Antibody recognition of an acidic site on a SEC-C motif-containing protein

A surface that mixes carboxylates with aromatic and aliphatic side chains poses a problem of desolvation. Covering its nonpolar groups is favorable, but each polar group buried along with them needs compensation for the water it loses. The site considered here, on a SEC-C motif-containing protein from Actinomycetes, is such a surface, and the binder is an antibody Fv.

Target sequence: MSQNTDNGLRCPCGTGETYGQCCGRFHAGSAAPTAEALMRSRYCAYALLARDPHRFGAYLHETWDPATRPALAELREPGPEWVRLQILGTTGGPFDDTATVEFVALYRDDDGARHRMHEHSRFRREGGPWLYIDGDVR

Starting Fv: VH: QVQLQQSGAELVRAGSSVKMSCKASGYTFTNRGMNWVKQRPGQGLEWIGYIFPSSGDTSYNEKFKGKTTLTVDRSSSTAYMQLRSLTSEDAAVYFCARGGQGMSRIFQSILDSWGQGTTLTVSS VL: DIQMTQTTSSLSASLGDRVTISCRASQDISKYLNWYQQKPDGTVKLLIYYASNLKSGVPSRFSGSGSGTDYSLTISNLEHEDIATYFCQQGKNRPLTFGGGTKLEIK

The two are predicted to dock like this:
């Protein structure tokens, strides 16, 4: 198993760590310990999608609640340029099976227009790893 | 700058087939889904389905499954819609429309650029 | 399928007026609601996406609002170029579905 992504690059999620020491761990198979960590790793999968659509599309699909997730092929489709992520708040502690993450993501579409996405995301686990469910987008 | 140029009006006999085109320019054709929409005179709009050019994957409204086939030619940045077994119910204006971009299918269901429409008339 | 209803099929107003066009979904669509303008020549443009966001280049006299099942498009300071038919469309579930349209005329 190999990483096609430079582990030394700055992690796109904005923690200030290298990719390999941040979200790259979860892309390589480690379970994200919190909903925030999962959310950041999913943002990075979107941000890095063009580098390896099969790998990162699969990651998005595998970390998505089966009841709400899109088809795998759809998750491999090209997306916009993700510019910045800002976490606004979280809920859910170490003993909870549900959690939320509120964030803003800035992106640029392929027409060059800049956009702001504000989402209040919901997460769950059922004796296993965290999964993204859905969110309220503002 | 984004343009979706559709093929010209069609007059076709009932029972036959027609294939119309939508040529895209001003963006990377393989980066966005292409949707097709039907408008009968004096009526609302019906979504037919979409095709994603990079993969050729399609999603159809069940009402049009079996009636329509969506394809693309990546080298010419052109999407096609074929309608088969034409009846008077198929006489309409047909639009192609580009999908949006975002993290979810819901944003991809925003139709952010439209072609000028192709009028189909069906003769008996 | 989610049904979209625009109960007002046509609307007549004067230049400078403020008009509001309503759209109702048969179930909650969580603000996944878009507005389109179809000019008399048949050309269609996106005006508003996700209930309230203006497409780049759309005049600020256009605005959208709503949540749940009830949504509206407001046009302030009506101008001649606003003569068109306005359609709402839900993007929550496939198949995508549209309202029946509201034709705006200037008297």

The structures and the effects on binding are all computed predictions, not measurements. Antibody residues carry the prefix H: or L: for the heavy or light chain and are numbered sequentially along each, while target residues have no prefix. Every variant is made from, and compared with, the parent sequence, meaning the best design up to that point.

(1) The substitutions H:Y27N, H:N31H and H:F52R are together predicted to diminish binding. In the parent, H:Tyr27 and H:Asn31 of CDR-H1 only graze the region around Asp110, whereas H:Phe52 of CDR-H2 rests against Glu77 and Pro78. Losing the ring that covers this proline is a plausible cost, but the variant has no reliably modelled binding mode, and the three effects cannot be separated.

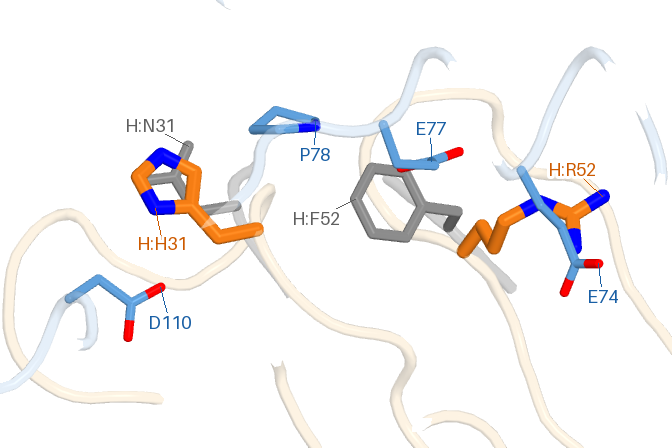
H:F52R and H:N31H, with old side chains in gray and new ones in orange, near target residues Glu74, Glu77, Pro78 and Asp110 in blue. Throughout, dashed lines are the polar contacts of just the one model drawn; the text goes by what most predictions agree on, which may be fewer bonds.

(2) With H:R98L, predicted affinity is much lower. H:Arg98, at the base of CDR-H3, forms a salt bridge with Asp111 in an acidic target loop. Leucine offers a carboxylate neither a countercharge nor a side-chain hydrogen bond, and the model can no longer place the antibody with confidence. The ion pair probably matters, although the arginine may also support the shape of its own loop.

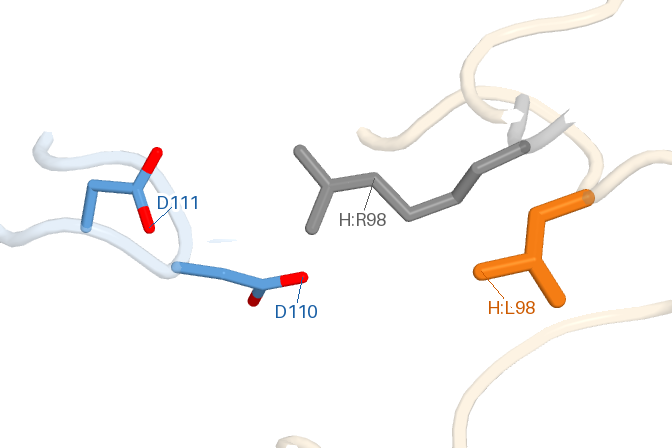
H:R98L beside target residues Asp110 and Asp111.

(3) The CDR-L3 variant L:R94Y is less likely to bind, by the model. Both residues make only marginal contact with Glu74, so local contacts explain little. Elsewhere, H:Tyr50 gains a hydrogen bond to Glu74 while L:Tyr49 loses its bond to His115. Removing a positive charge near an acidic surface may contribute.

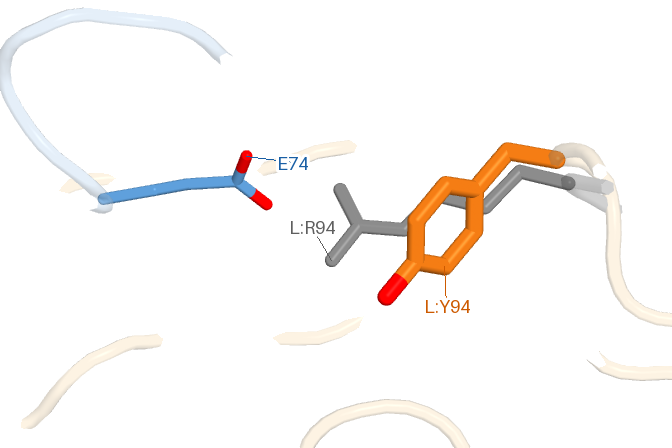
L:R94Y beside target residue Glu74.

(4) Combining H:S104N, H:R105G and L:K31N is predicted to boost binding greatly, and this variant becomes the parent sequence. In CDR-H3, H:Ser104 has no persistent partner, but H:Asn104 hydrogen-bonds to Tyr46, Glu119 and Tyr132 and lies against Trp64 and Tyr132. Its backbone also bonds to Tyr46, a role previously held by H:Met103, which now extends its packing to Phe103. H:Gly105 gives up the arginine's salt bridge to Glu74.

In CDR-L1, L:Asn31 replaces an unengaged lysine, touching Val137 and bonding to its backbone, while neighboring L:Ser30 gains a hydrogen bond to Asp136. Both loops appear to fit more closely, but no single substitution can take the credit.

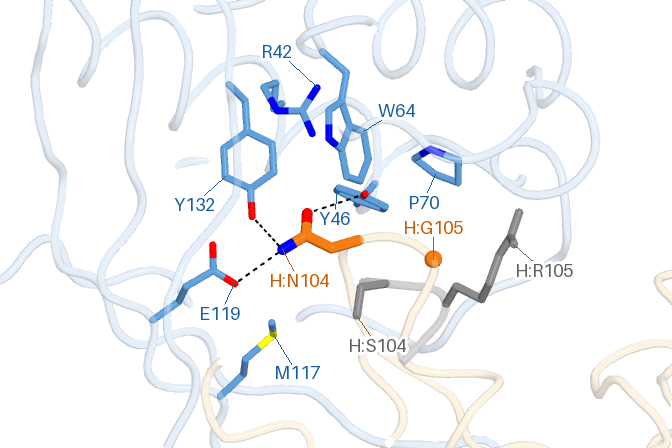
H:S104N and H:R105G among target residues including Tyr46, Trp64, Glu119 and Tyr132.

(5) H:N104G leaves predicted affinity about the same, and the parent is retained. Glycine keeps the backbone hydrogen bond to Tyr46 but loses the amide's bonds and packing, while H:Phe107 picks up contact with Met117. The asparagine side chain thus seems dispensable, perhaps because its hydrogen bonds only repay the cost of desolvating it.

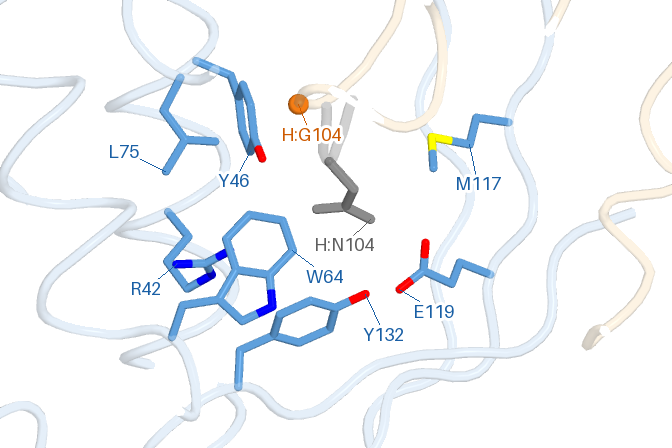
H:N104G with target residues Tyr46, Trp64, Met117, Glu119 and Tyr132.

(6) A variant bearing H:G102I, L:S30N and L:Y32H is far less likely to bind, by the model. In the parent, H:Gly102 just reaches Pro80, Trp82 and Tyr107, L:Ser30 bonds to Asp136 and pairs backbone to backbone with Val137, and L:Tyr32 leans on Val137. A branched isoleucine might crowd CDR-H3, or the light-chain changes might disturb the pairing. No dependable structure emerges to decide between these readings.

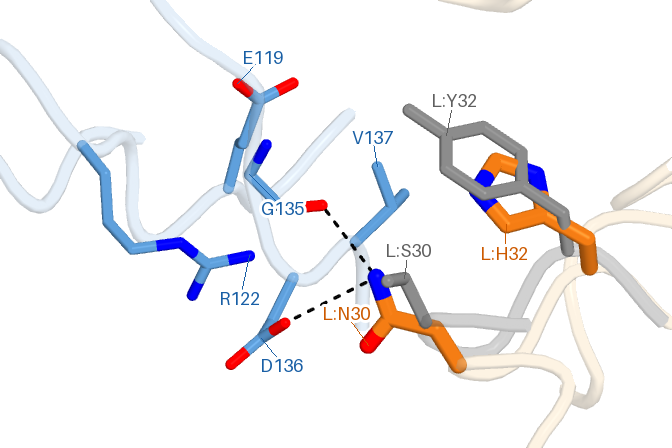
L:S30N and L:Y32H near target residues Gly135, Asp136 and Val137.

(7) H:F52G is predicted to diminish binding. The ring's packing against Glu77 and Pro78 dwindles to a glancing contact with Glu77. H:Ser54 takes up contacts with both residues, but H:Arg32 and H:Arg98 lose their salt bridges to Asp111. The phenylalanine may therefore help to position the heavy chain as well as to bury surface.

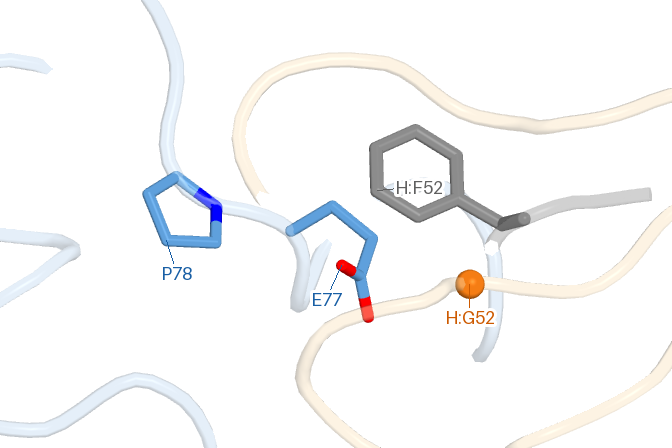
H:F52G opposite target residues Glu77 and Pro78.

(8) Predicted affinity is much lower after the charge reversal H:R32E in CDR-H1. The arginine pairs with Asp110 and Asp111, whereas glutamate puts a negative charge next to Asp110. H:Gln101 also loses its hydrogen bonds to Tyr107 and the Asp110 backbone. Exchanging attraction for repulsion is the likely cause, and its effects seem to spread to CDR-H3.

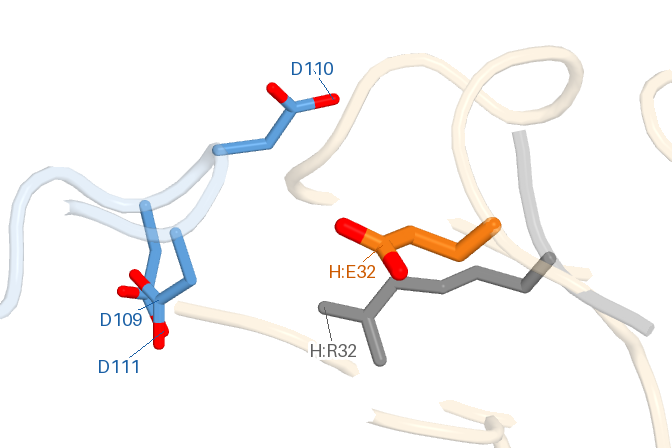
H:R32E facing target residues Asp109, Asp110 and Asp111.

(9) Together, H:R32H, L:N31W and L:Y50F are predicted to diminish binding sharply. Histidine, mostly neutral at physiological pH, is a poor replacement for an arginine that pairs with aspartates. Tryptophan brings bulk where L:Asn31 bonds to the Val137 backbone, and phenylalanine removes the hydroxyl from L:Tyr50, another neighbor of Val137. The modelled complex is too uncertain to apportion the loss.

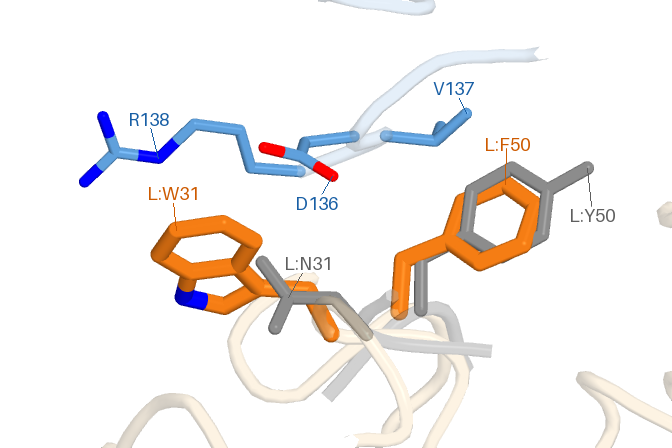
L:N31W and L:Y50F alongside target residues Asp136, Val137 and Arg138.

(10) The CDR-L2 substitution L:Y50W makes no appreciable difference to predicted binding and is not carried forward. The indole preserves the tyrosine's contact with Val137 and also reaches Tyr107 and Met117, while H:Asp112 comes close to the like-charged Asp111. There appears to be room for a larger ring, but the extra contact brings no net benefit.

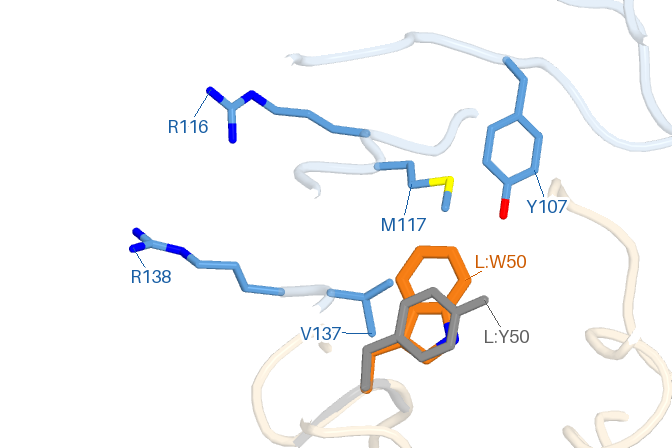
L:Y50W with target residues Tyr107, Met117 and Val137.

(11) With H:Y50R, H:Q101E and L:S30L, the model finds binding far less likely. All three parent residues form hydrogen bonds: H:Tyr50 to Glu74, H:Gln101 to Tyr107 and the Asp110 backbone, and L:Ser30 to Asp136 and Val137. Glutamate would bring negative charge beside Asp109, and leucine lacks serine's hydroxyl. These remain chemical inferences, since the variant's placement is unresolved.

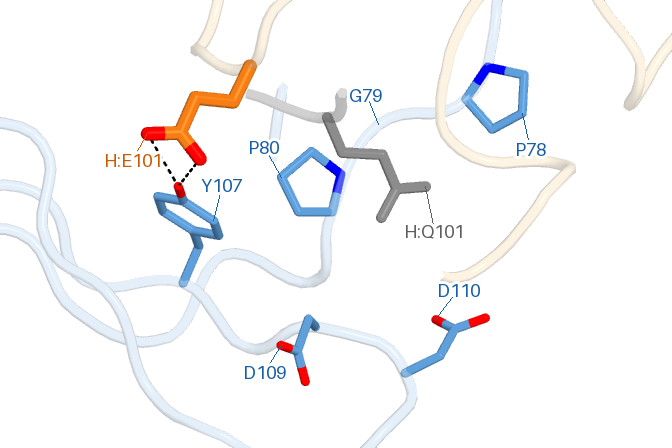
H:Q101E near target residues Pro80, Tyr107, Asp109 and Asp110.

(12) Predicted affinity is higher with H:F107R, which joins the parent sequence. The phenylalanine at this CDR-H3 position has no lasting target contact in the preceding parent, but arginine hydrogen-bonds to the backbone of Glu74 and Glu77. Carbonyl groups near a helix end suit a guanidinium donor, and the acidic surroundings probably help, although no salt bridge is modelled for it. H:Tyr50 also gains a bond to Glu77, as does L:Asn53 to the Arg138 backbone.

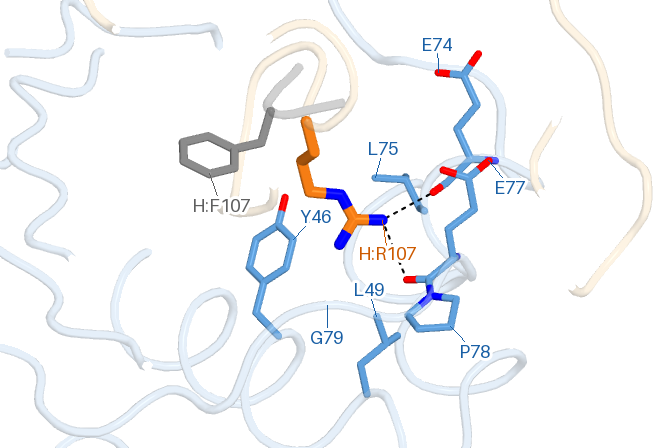
H:F107R beside target residues Glu74, Leu75, Glu77 and Pro78.

(13) L:Y32D is predicted to diminish binding greatly. The tyrosine lies against Val137, whereas aspartate finds no stable partner. The substitution removes nonpolar cover from the valine and adds a carboxylate to a loop that faces Asp134 and Asp136, and either could account for the penalty.

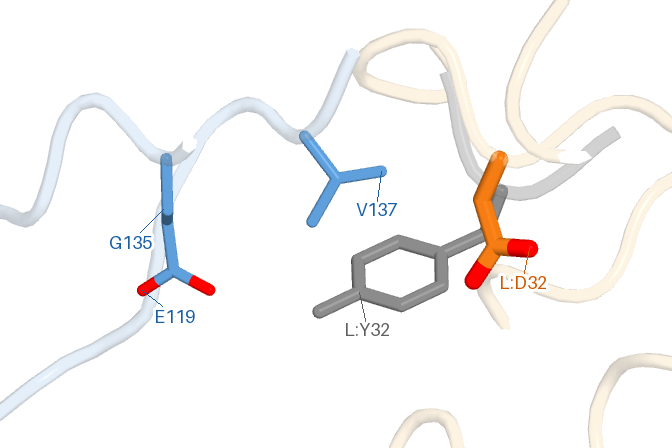
L:Y32D with target residues Glu119, Gly135 and Val137.

(14) For the combination H:N31Y, H:N104Y and L:Y32M, predicted affinity is much lower. H:Tyr31 trades a hydrogen bond to Asp110 for packing against Pro78 and Asp110, and L:Met32 still touches Val137. H:Tyr104 contacts Trp64 but loses the asparagine's bonds to Arg42, Tyr46 and Glu119, including the backbone bond that glycine preserves in variant 5. Excess bulk at H:104 is a reasonable suspect, though it is not tested alone.

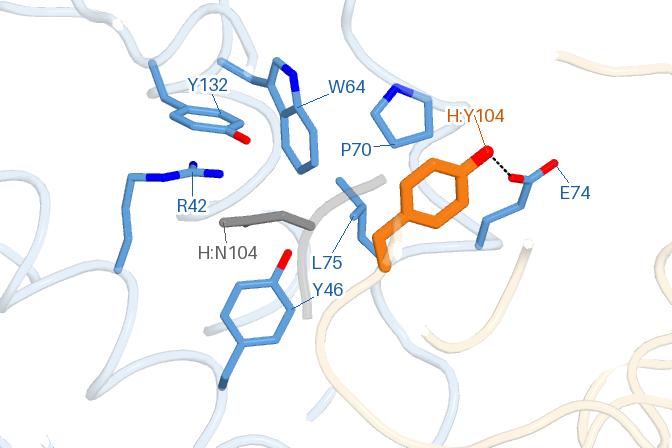
H:N104Y among target residues Arg42, Tyr46, Trp64 and Tyr132.

(15) H:M103P, L:S30R and L:Y32R jointly make binding less likely, by the model. Proline keeps the methionine's contacts with Tyr46, Trp82 and Met117 but not with Tyr43 or Phe103, and adjacent H:Asn104 loses its bonds to Arg42 and Glu119. L:Arg30 forms salt bridges to Asp134 and Asp136, yet approaches Arg122 and forfeits the backbone pairing with Val137. L:Arg32 touches Val137 and bonds to the Gly135 backbone. The new ion pairs apparently fail to offset a poorer fit.

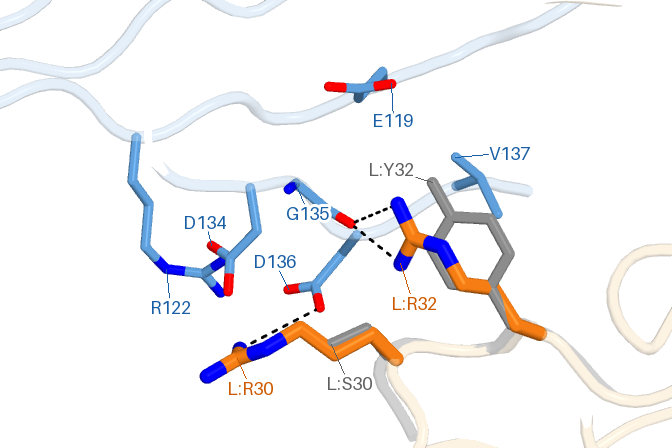
L:S30R and L:Y32R near target residues Arg122, Asp134, Gly135, Asp136 and Val137.

(16) With H:F52Y, predicted affinity is essentially unchanged, so the parent stands. The ring now lies against Glu74 and Glu77 instead of Glu77 and Pro78. H:Ser54 and H:Ser55 gain hydrogen bonds to Glu77, while H:Tyr50 switches from Glu77 to Glu74. Set beside the glycine variant, this suggests that an aromatic ring is useful here and the hydroxyl optional.

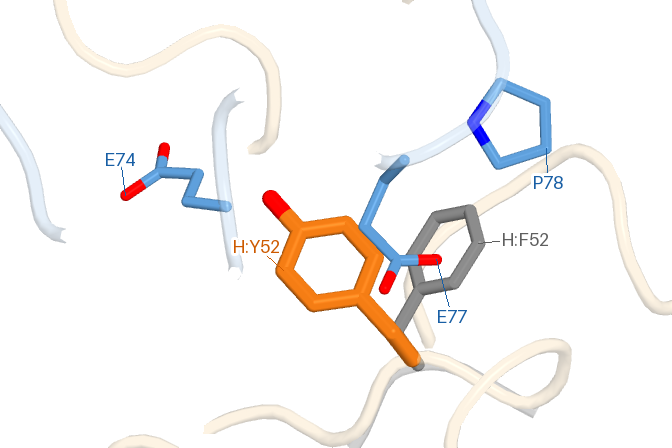
H:F52Y opposite target residues Glu74, Glu77 and Pro78.

(17) The substitutions H:G26K, H:R32H and L:Y32L are predicted to diminish binding. H:Lys26, like the glycine before it, scarcely reaches Asp111, and L:Leu32 maintains contact with Val137. H:His32 loses the arginine's salt bridges to Asp109, Asp110 and Asp111, and the links from H:Arg98 to Asp111 and from H:Gln101 to the Asp110 backbone also disappear. Release of the acidic loop is the simplest explanation and agrees with variant 8, although the other substitutions may contribute.

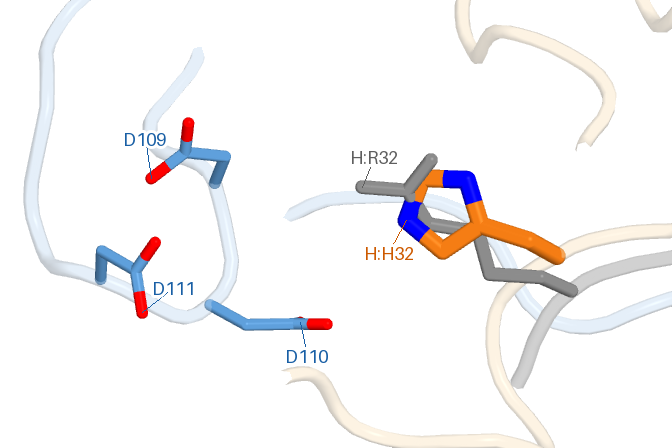
H:R32H facing target residues Asp109, Asp110 and Asp111.

The best design overall is variant 12, which carries H:S104N, H:R105G, H:F107R and L:K31N. Its predicted affinity is much higher than that of the starting Fv, and its interface is modelled with confidence.

Final Fv: VH: QVQLQQSGAELVRAGSSVKMSCKASGYTFTNRGMNWVKQRPGQGLEWIGYIFPSSGDTSYNEKFKGKTTLTVDRSSSTAYMQLRSLTSEDAAVYFCARGGQGMNGIRQSILDSWGQGTTLTVSS VL: DIQMTQTTSSLSASLGDRVTISCRASQDISNYLNWYQQKPDGTVKLLIYYASNLKSGVPSRFSGSGSGTDYSLTISNLEHEDIATYFCQQGKNRPLTFGGGTKLEIK

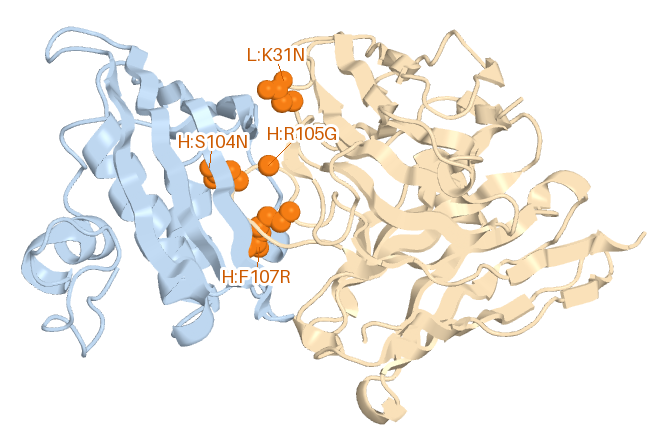
The final complex, with the target in pale blue, the antibody in pale orange and side chains that differ from the start as orange spheres.

The predictions favor positive charge at specific places on this target. Arginines at H:32 and H:98 engage the loop from Asp109 to Asp111, supported by the neutral H:Gln101, and an arginine at H:107 donates hydrogen bonds to the backbone of Glu74 and Glu77. In the center, the flexible, nonpolar H:Met103 meets Tyr43, Tyr46, Trp82, Phe103 and Met117. The favored designs surround it with small residues: glycine at H:102 and H:105, and asparagine or glycine at H:104, whose backbone bonds to Tyr46.

Around this center, the model prefers phenylalanine or tyrosine at H:52 and tyrosine at L:32, and it accepts tyrosine or tryptophan at L:50. Short polar residues at L:30 and L:31 suit the strand that carries Asp136 and Val137, though these preferences, like those at H:101 to H:103 and H:105, rest on combined substitutions. The changes to avoid are removing the arginines at the aspartate loop, adding carboxylates at H:32 or L:32, stripping the ring from H:52 and, more tentatively, putting bulky residues or proline at the tip of CDR-H3.